Researcher: The target is a copper-transporting ATPase, or possibly one domain of it, and the binder is a nanobody.

Target sequence: MSERTLQVNGMTCEGCEASVSRILAAINGVEEVRASAPAGTVTVELSEDVPDEMLRAAVEGAGFSVAGD

Starting nanobody: QVQLVESGGGLVQAGGSLRLSCAASGRTEHIFAMGWFRQAPGKEREFVAAIDSIRGSTYYADSVKGRFTISRDNAKNTVYLQMNSLKPEDTAVYYCAASTHYSRRLYLEERYDYWGQGTQVTVSS

Modelled complex:
């Protein structure tokens, strides 16, 4: 299993951690999601090779931005 | 902080039924799953059942499938374990647990961040 951490902007609301966790959990291969609004991070544990672009698109689809680059 | 309070344990004859309840209070908006574990005297604590709050998926140990049902009352942040066809081997302290992150491996006790005090279930022959 591999681990990825995304830097996520815009998690300023109550329930933002739950929202981003729900959309990432729908992705095949995502086994665990840990979102921290204070840290501005989302960490996922993956059971297979999930493209970074798929993870970013999911976070952006939830209404947050991923610090690029 | 999340507090978990179990209730519903007791003494029951084999073949009988009990319903356990676990009420969550505190910062419950961060709970993504709740589950039940049990520990018989002299044995390791083992997984019984879990339910996640994202999809409502339920998980059961093989030893209880078909006899136990986990359910959740979203309005009360309460999880129930309906235990039917009880056997003496079900005698144990039953612990409620809660996870504050999403996981598909809810049978692993290290995935749970909060634990209740436990409630005794005793099944006599």
């Amino acid at each position: 299993m591999s681990e990825r951490t995304l830097q996520v902007n815009g998690m300023t609301c109550e329930g933002c951690e739950a929202s981003v966790s729900r959309i990432l959990a729908a992705i095949n291969g995502v086994e665990e999601v840990r979102a921290s609004a204070p840290a501005g991070t989302v960490t996922v544990e993956l059971s297979e090779d999930v493209p970074d672009e798929m993870l970013r698109a999911a976070v952006e689809g939830a209404g947050f931005s991923v610090a690029g680059d | 902080q999340v507090q978990l309070v179990e209730s519903g344990g007791g003494l029951v004859q084999a073949g009988g039924s009990l319903r356990l309840s676990c009420a969550a209070s505190g910062r419950t908006e961060h709970i993504f799953a709740m589950g039940w574990f049990r520990q018989a005297p002299g044995k390791e604590r083992e997984f019984v059942a879990a339910i996640d709050s994202i999809r409502g998926s339920t998980y059961y140990a093989d030893s209880v499938k078909g006899r136990f049902t986990i359910s959740r009352d979203n309005a009360k942040n309460t999880v129930y374990l309906q235990m039917n066809s009880l056997k003496p081997e079900d005698t144990a302290v039953y612990y409620c647990a809660a996870s504050t992150h999403y996981s598909r491996r809810l049978y692993l006790e290290e995935r749970y961040d909060y634990w209740g005090q436990g409630t005794q279930v005793t099944v006599s022959s």

Where is the site?

Modeller: It covers a target helix bearing Ala18, Arg22, Ala25 and Ala26, and a strand running from Glu31 to Arg34. The nanobody's CDR1 and CDR2 loops face the helix, while CDR3 follows the strand. Numbering is sequential along each chain, with no antibody scheme. All structures and outcomes here are computed, so real binding may differ.

Researcher: The starting nanobody is the current lead. True or false: p.Ile54Val with p.His101Gln costs it some binding.

Modeller: False; predicted binding is retained, and the lead stands. In CDR2, the shorter Val54 touches target Ala25 instead of Arg22. In CDR3, Gln101 loses histidine's hydrogen bond to target Glu32. New CDR1 contacts may compensate.

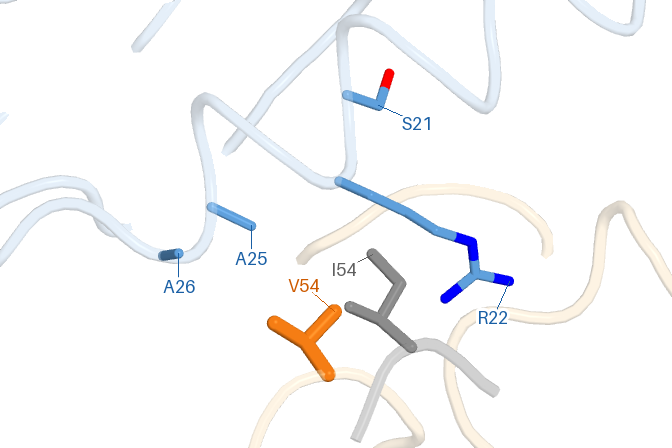
Close-up of p.Ile54Val near target Arg22 and Ala25, with the old side chain gray, the new one orange and target residues blue. These views use one predicted model apiece and draw its polar contacts as dashes; the description keeps to bonds found in a majority of the models.

Researcher: How does a variant with p.Arg104Asn and p.Arg105His in CDR3 compare?

Modeller: It is predicted to bind more weakly, and is dropped. Arg104 hydrogen-bonded to the target's backbone, and Arg105 formed salt bridges with target Glu32 and Glu45. The variant cannot be placed reliably, but removing positive charge beside an acidic strand is a plausible cause.

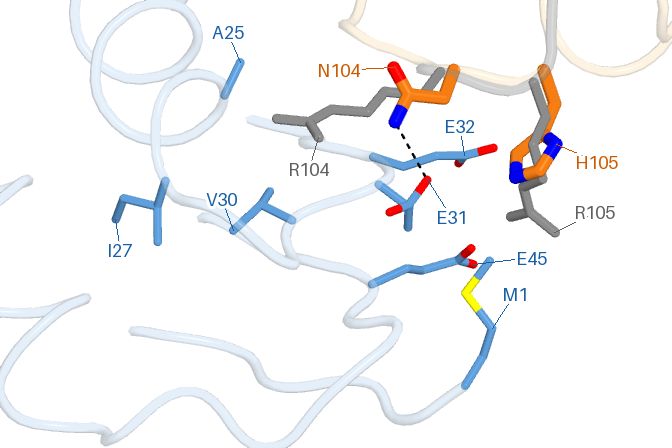
Mutations p.Arg104Asn and p.Arg105His with target Glu31, Glu32 and Glu45.

Researcher: Can p.Ile54Val with p.Arg104Thr be regarded as beneficial?

Modeller: Yes, by prediction, and both enter the lead. Thr104 gives up arginine's bonds to the backbone of target Ala25 and Val30, but keeps the backbone pairing with Glu31 and adds a hydrogen bond to that residue. Threonine suits extended strands, which may help. Val54 again meets target Ala25, and could share the credit.

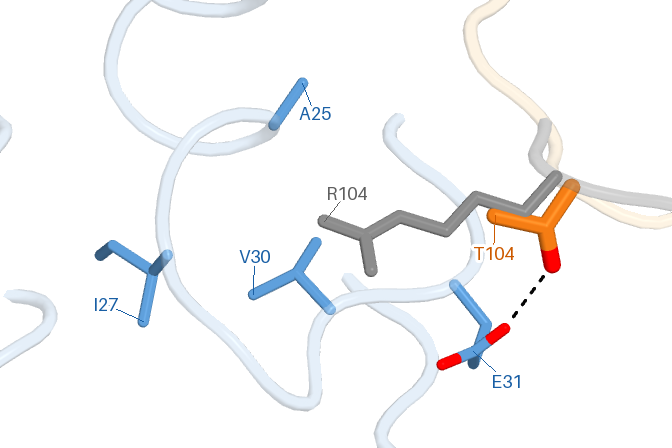
Mutation p.Arg104Thr beside target Val30 and Glu31.

Researcher: True or false: p.Arg55Lys with p.Arg111Lys makes a weaker binder.

Modeller: False; it is expected to be stronger, and becomes the current lead. In CDR2, Lys55 rests against target Ala25, losing arginine's hydrogen bond to the Ala26 backbone. In CDR3, Lys111 keeps the salt bridge to target Glu32 and remains near the like-charged Arg34. These contacts don't explain the gain.

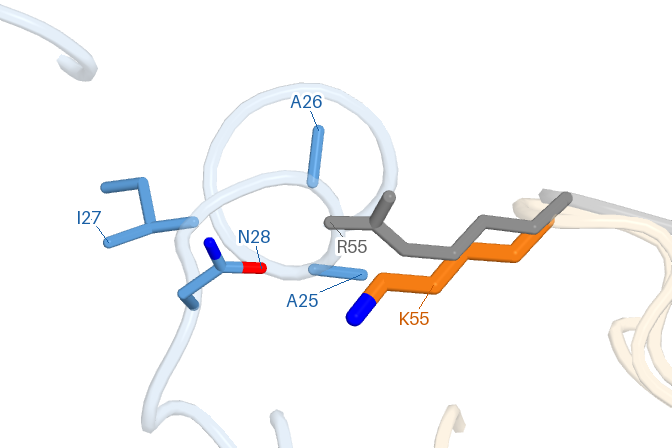
Mutation p.Arg55Lys near target Ala25 and Ala26.

Researcher: Does p.His30Tyr with p.Tyr102Leu improve or worsen binding?

Modeller: It greatly worsens predicted binding, so neither is kept. His30 in CDR1 had no lasting contact, whereas Tyr102 in CDR3 lay against target Ala25 and Glu31 through Val33, pairing backbones with Val33. No dependable complex emerges. Losing the broad aromatic ring is the likelier cause, though it isn't isolated.

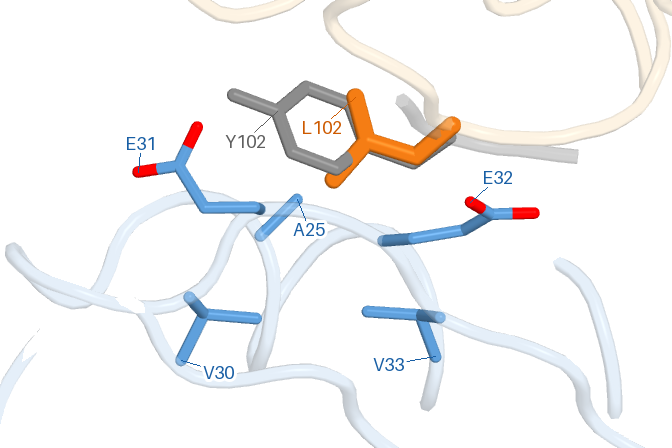
Mutation p.Tyr102Leu with target Ala25, Glu31, Glu32 and Val33.

Researcher: Should p.Phe32Leu with p.Tyr102Phe be avoided?

Modeller: Not necessarily; the prediction is neutral, and the lead stays. Phe102 reproduces tyrosine's contacts, suggesting that the ring matters more than the hydroxyl. In CDR1, the smaller Leu32 still touches target Ala18 but no longer Ser21.

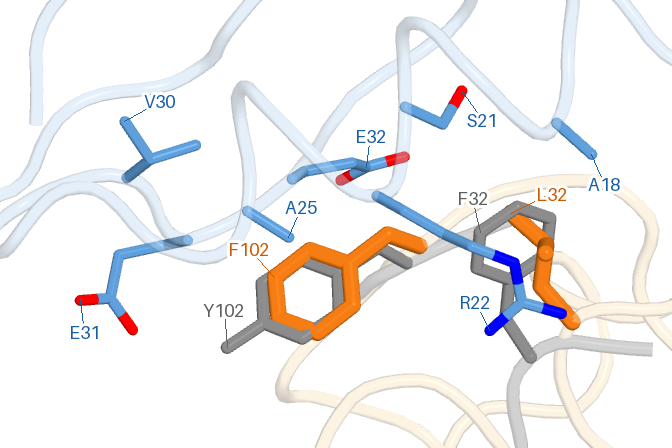
Mutations p.Tyr102Phe and p.Phe32Leu with target Ala18, Ser21, Ala25 and Glu31.

Researcher: True or false: p.Glu29Asp in CDR1 would cost some binding.

Modeller: False; modelled binding holds, leaving the lead unchanged. Glu29 had no persistent partner, and the shorter aspartate only grazes target Gly15, Ala18 and Arg22. Either acid seems peripheral.

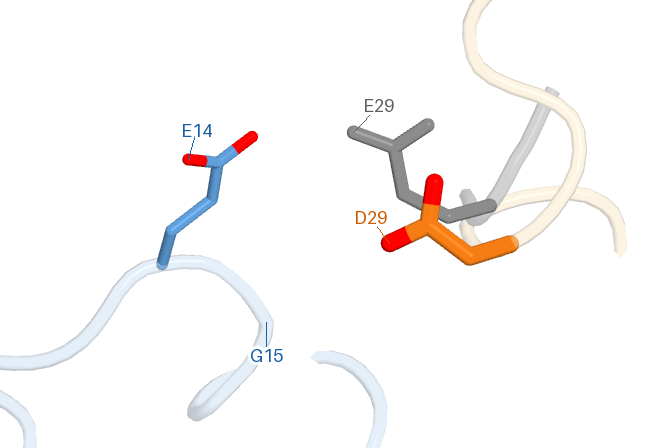
Mutation p.Glu29Asp near target Glu14 and Gly15.

Researcher: How does the combination of p.Met34Val, p.Gly56Asp and p.His101Glu bind?

Modeller: More tightly in the prediction, and all three are carried forward. Position 34 in CDR1 and position 56 in CDR2 make no regular contact, before or after. Glu101 loses histidine's hydrogen bonds to target Glu32 and Arg34 but still lies against Arg34, whose charge may suit it. The backbones of binder Glu29 and Ile31 also gain hydrogen bonds to target Arg22. No single mutation can be credited.

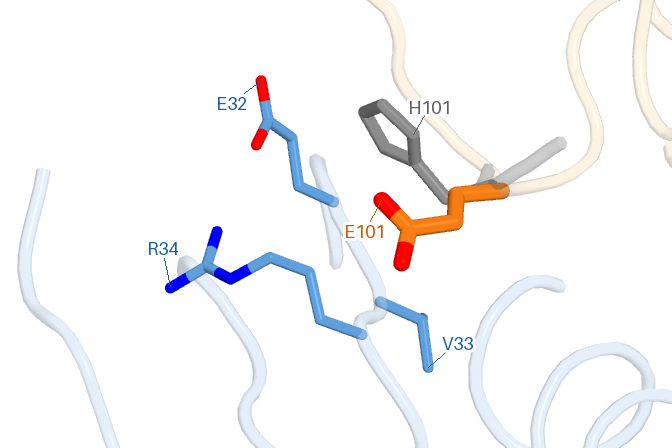
Mutation p.His101Glu beside target Glu32, Val33 and Arg34.

Researcher: Is p.Ile31Pro with p.Thr104Pro beneficial?

Modeller: No, it is predicted to be severely detrimental, and is discarded. Binder Ile31 bonded through its backbone to target Arg22, and Thr104 paired with target Glu31. The variant's placement is uncertain, but proline lacks an amide hydrogen and restricts the backbone, so it could disrupt either site.

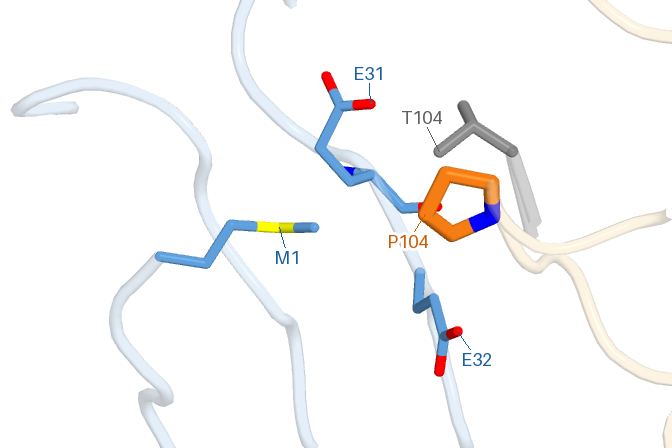
Mutation p.Thr104Pro, overlaid on the earlier design's pose, near target Glu31 and Glu32.

Researcher: True or false: p.Ser99Ala weakens the binder.

Modeller: False; computed binding strengthens, making this the current lead. Neither serine nor alanine at this CDR3 position stays in contact with the target. Removing the hydroxyl might help the loop settle, but the contacts offer no explanation.

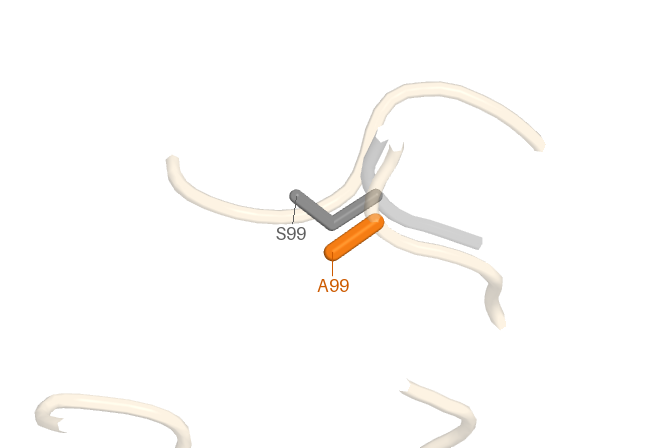
Mutation p.Ser99Ala, with no target residue close enough to draw.

Researcher: Does p.Glu29Leu improve binding or worsen it?

Modeller: Neither; it looks neutral in the prediction and isn't adopted. Leucine keeps glutamate's hydrogen bond to target Arg22, which comes from the binder's backbone. That may be why side-chain charge matters little here.

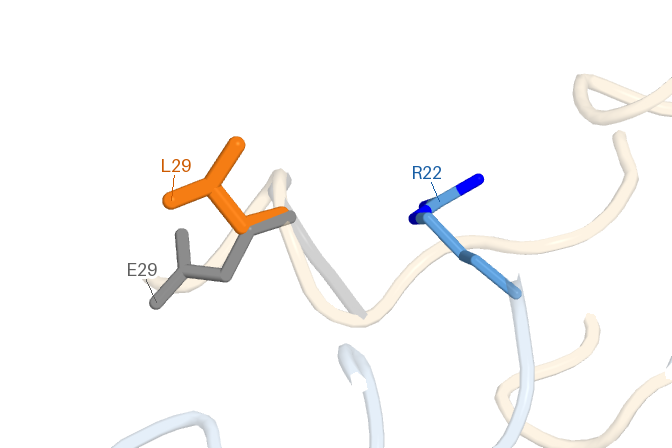
Mutation p.Glu29Leu beside target Arg22.

Researcher: Should the combination of p.Arg27Lys, p.Val54Ala and p.Lys55Thr be avoided?

Modeller: Yes, predicted binding drops steeply, so the lead stands. Arg27 in CDR1 formed a salt bridge with target Glu14, while Val54 and Lys55 covered the helix at Ala25 and Ala26. Shorter side chains might leave those alanines uncovered, but with no trustworthy pose the cause is unresolved.

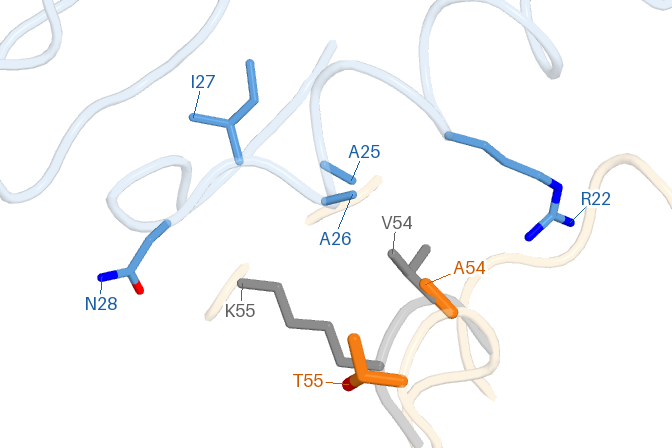
Mutations p.Lys55Thr and p.Val54Ala, overlaid on the earlier design's pose, near target Ala25 and Ala26.

Researcher: True or false: p.Arg27Val with p.Thr104Asn costs some binding.

Modeller: True, the predicted loss is large, and both are rejected. Asn104 keeps threonine's contacts with target Glu31. However, uncharged Val27 loses target Glu14, and binder Glu29, Ile31 and Phe32 all let go of target Arg22. That suggests a loosened CDR1, without clearing asparagine.

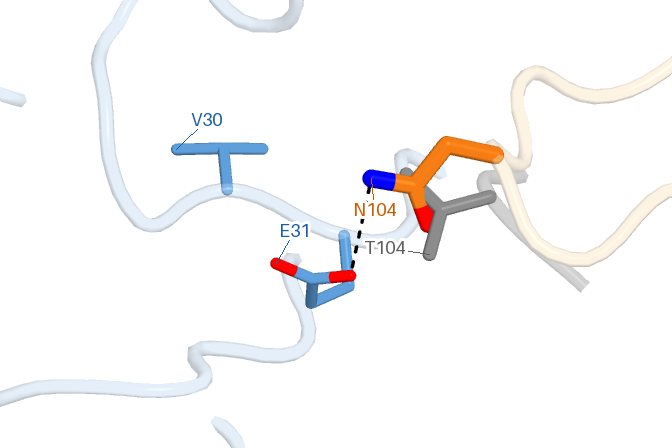
Mutation p.Thr104Asn beside target Val30 and Glu31.

Researcher: How does p.Arg27Glu with p.Arg105Thr compare with the current lead?

Modeller: It is expected to bind more weakly, and is set aside. Glu27 puts a negative charge beside target Glu14, replacing attraction with likely repulsion. Thr105 loses arginine's salt bridge to target Glu32. Either could account for the decline.

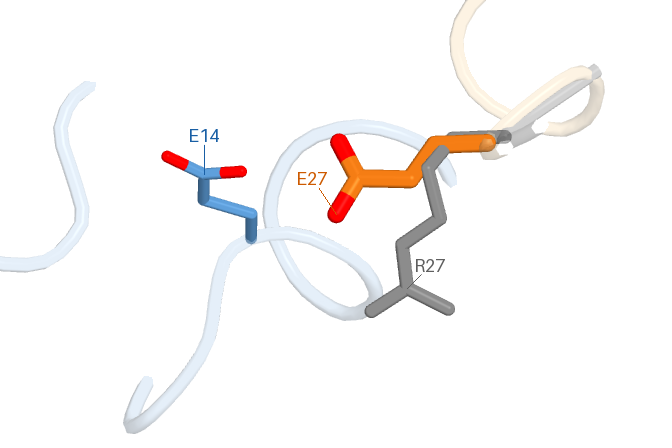
Mutation p.Arg27Glu beside target Glu14.

Researcher: Can p.Arg27Asn, p.Tyr102Phe and p.Thr104Ala together be considered beneficial?

Modeller: No, they are detrimental in the model, and the lead is unchanged. Asn27 loses target Glu14. Ala104 keeps the backbone pairing with target Glu31 but lacks a hydroxyl for the additional hydrogen bond. Phe102 again preserves tyrosine's contacts, so the other mutations are likelier causes.

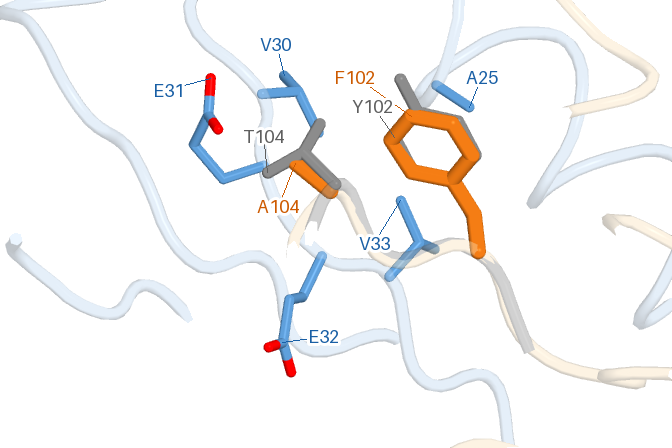
Mutations p.Tyr102Phe and p.Thr104Ala with target Ala25, Glu31 and Val33.

Researcher: True or false: p.Arg27Lys with p.Arg105Pro makes a weaker binder.

Modeller: True, much weaker by prediction, so neither is retained. Lys27 preserves the salt bridge to target Glu14, whereas Pro105 loses the one to Glu32, and binder Tyr102 also slips off Glu32. Proline may distort CDR3, although lysine could contribute.

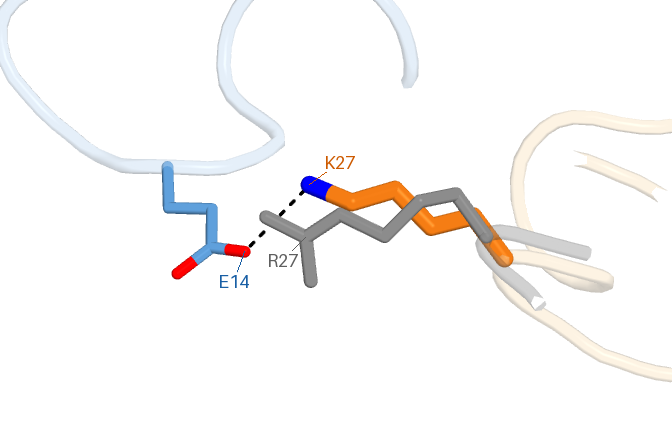
Mutation p.Arg27Lys beside target Glu14.

Researcher: Which design comes out best overall?

Modeller: The lead from the p.Ser99Ala round, which also carries p.Met34Val, p.Ile54Val, p.Arg55Lys, p.Gly56Asp, p.His101Glu, p.Arg104Thr and p.Arg111Lys. It is predicted to bind far better than the start, with a confidently modelled interface.

Final sequence: QVQLVESGGGLVQAGGSLRLSCAASGRTEHIFAVGWFRQAPGKEREFVAAIDSVKDSTYYADSVKGRFTISRDNAKNTVYLQMNSLKPEDTAVYYCAAATEYSTRLYLEEKYDYWGQGTQVTVSS

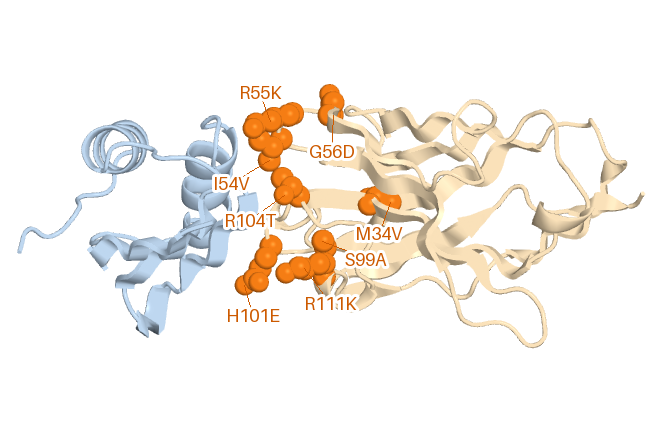
The final complex, with the target pale blue, the binder pale orange and side chains that differ from the start as orange spheres.

Researcher: What does this target want from a binder?

Modeller: The predictions favor a CDR3 that pairs backbones with the target's strand, with an aromatic ring at binder position 102 and threonine at 104. They favor positive side chains facing the target's acids: Arg27 for Glu14, and Arg105 and Lys111 for Glu32. Along the helix, they favor CDR1 backbone bonds to target Arg22, with binder Val54 and Lys55 covering Ala25 and Ala26. Away from the interface, alanine is preferred over serine at binder position 99, while position 29 is tolerant.

Most of these preferences are inferred from combined mutations. With that caution, the predictions argue against prolines in the contacting stretches, losing the ring at 102, shortening 54 and 55 further together, and removing positive charge at 27 or 105.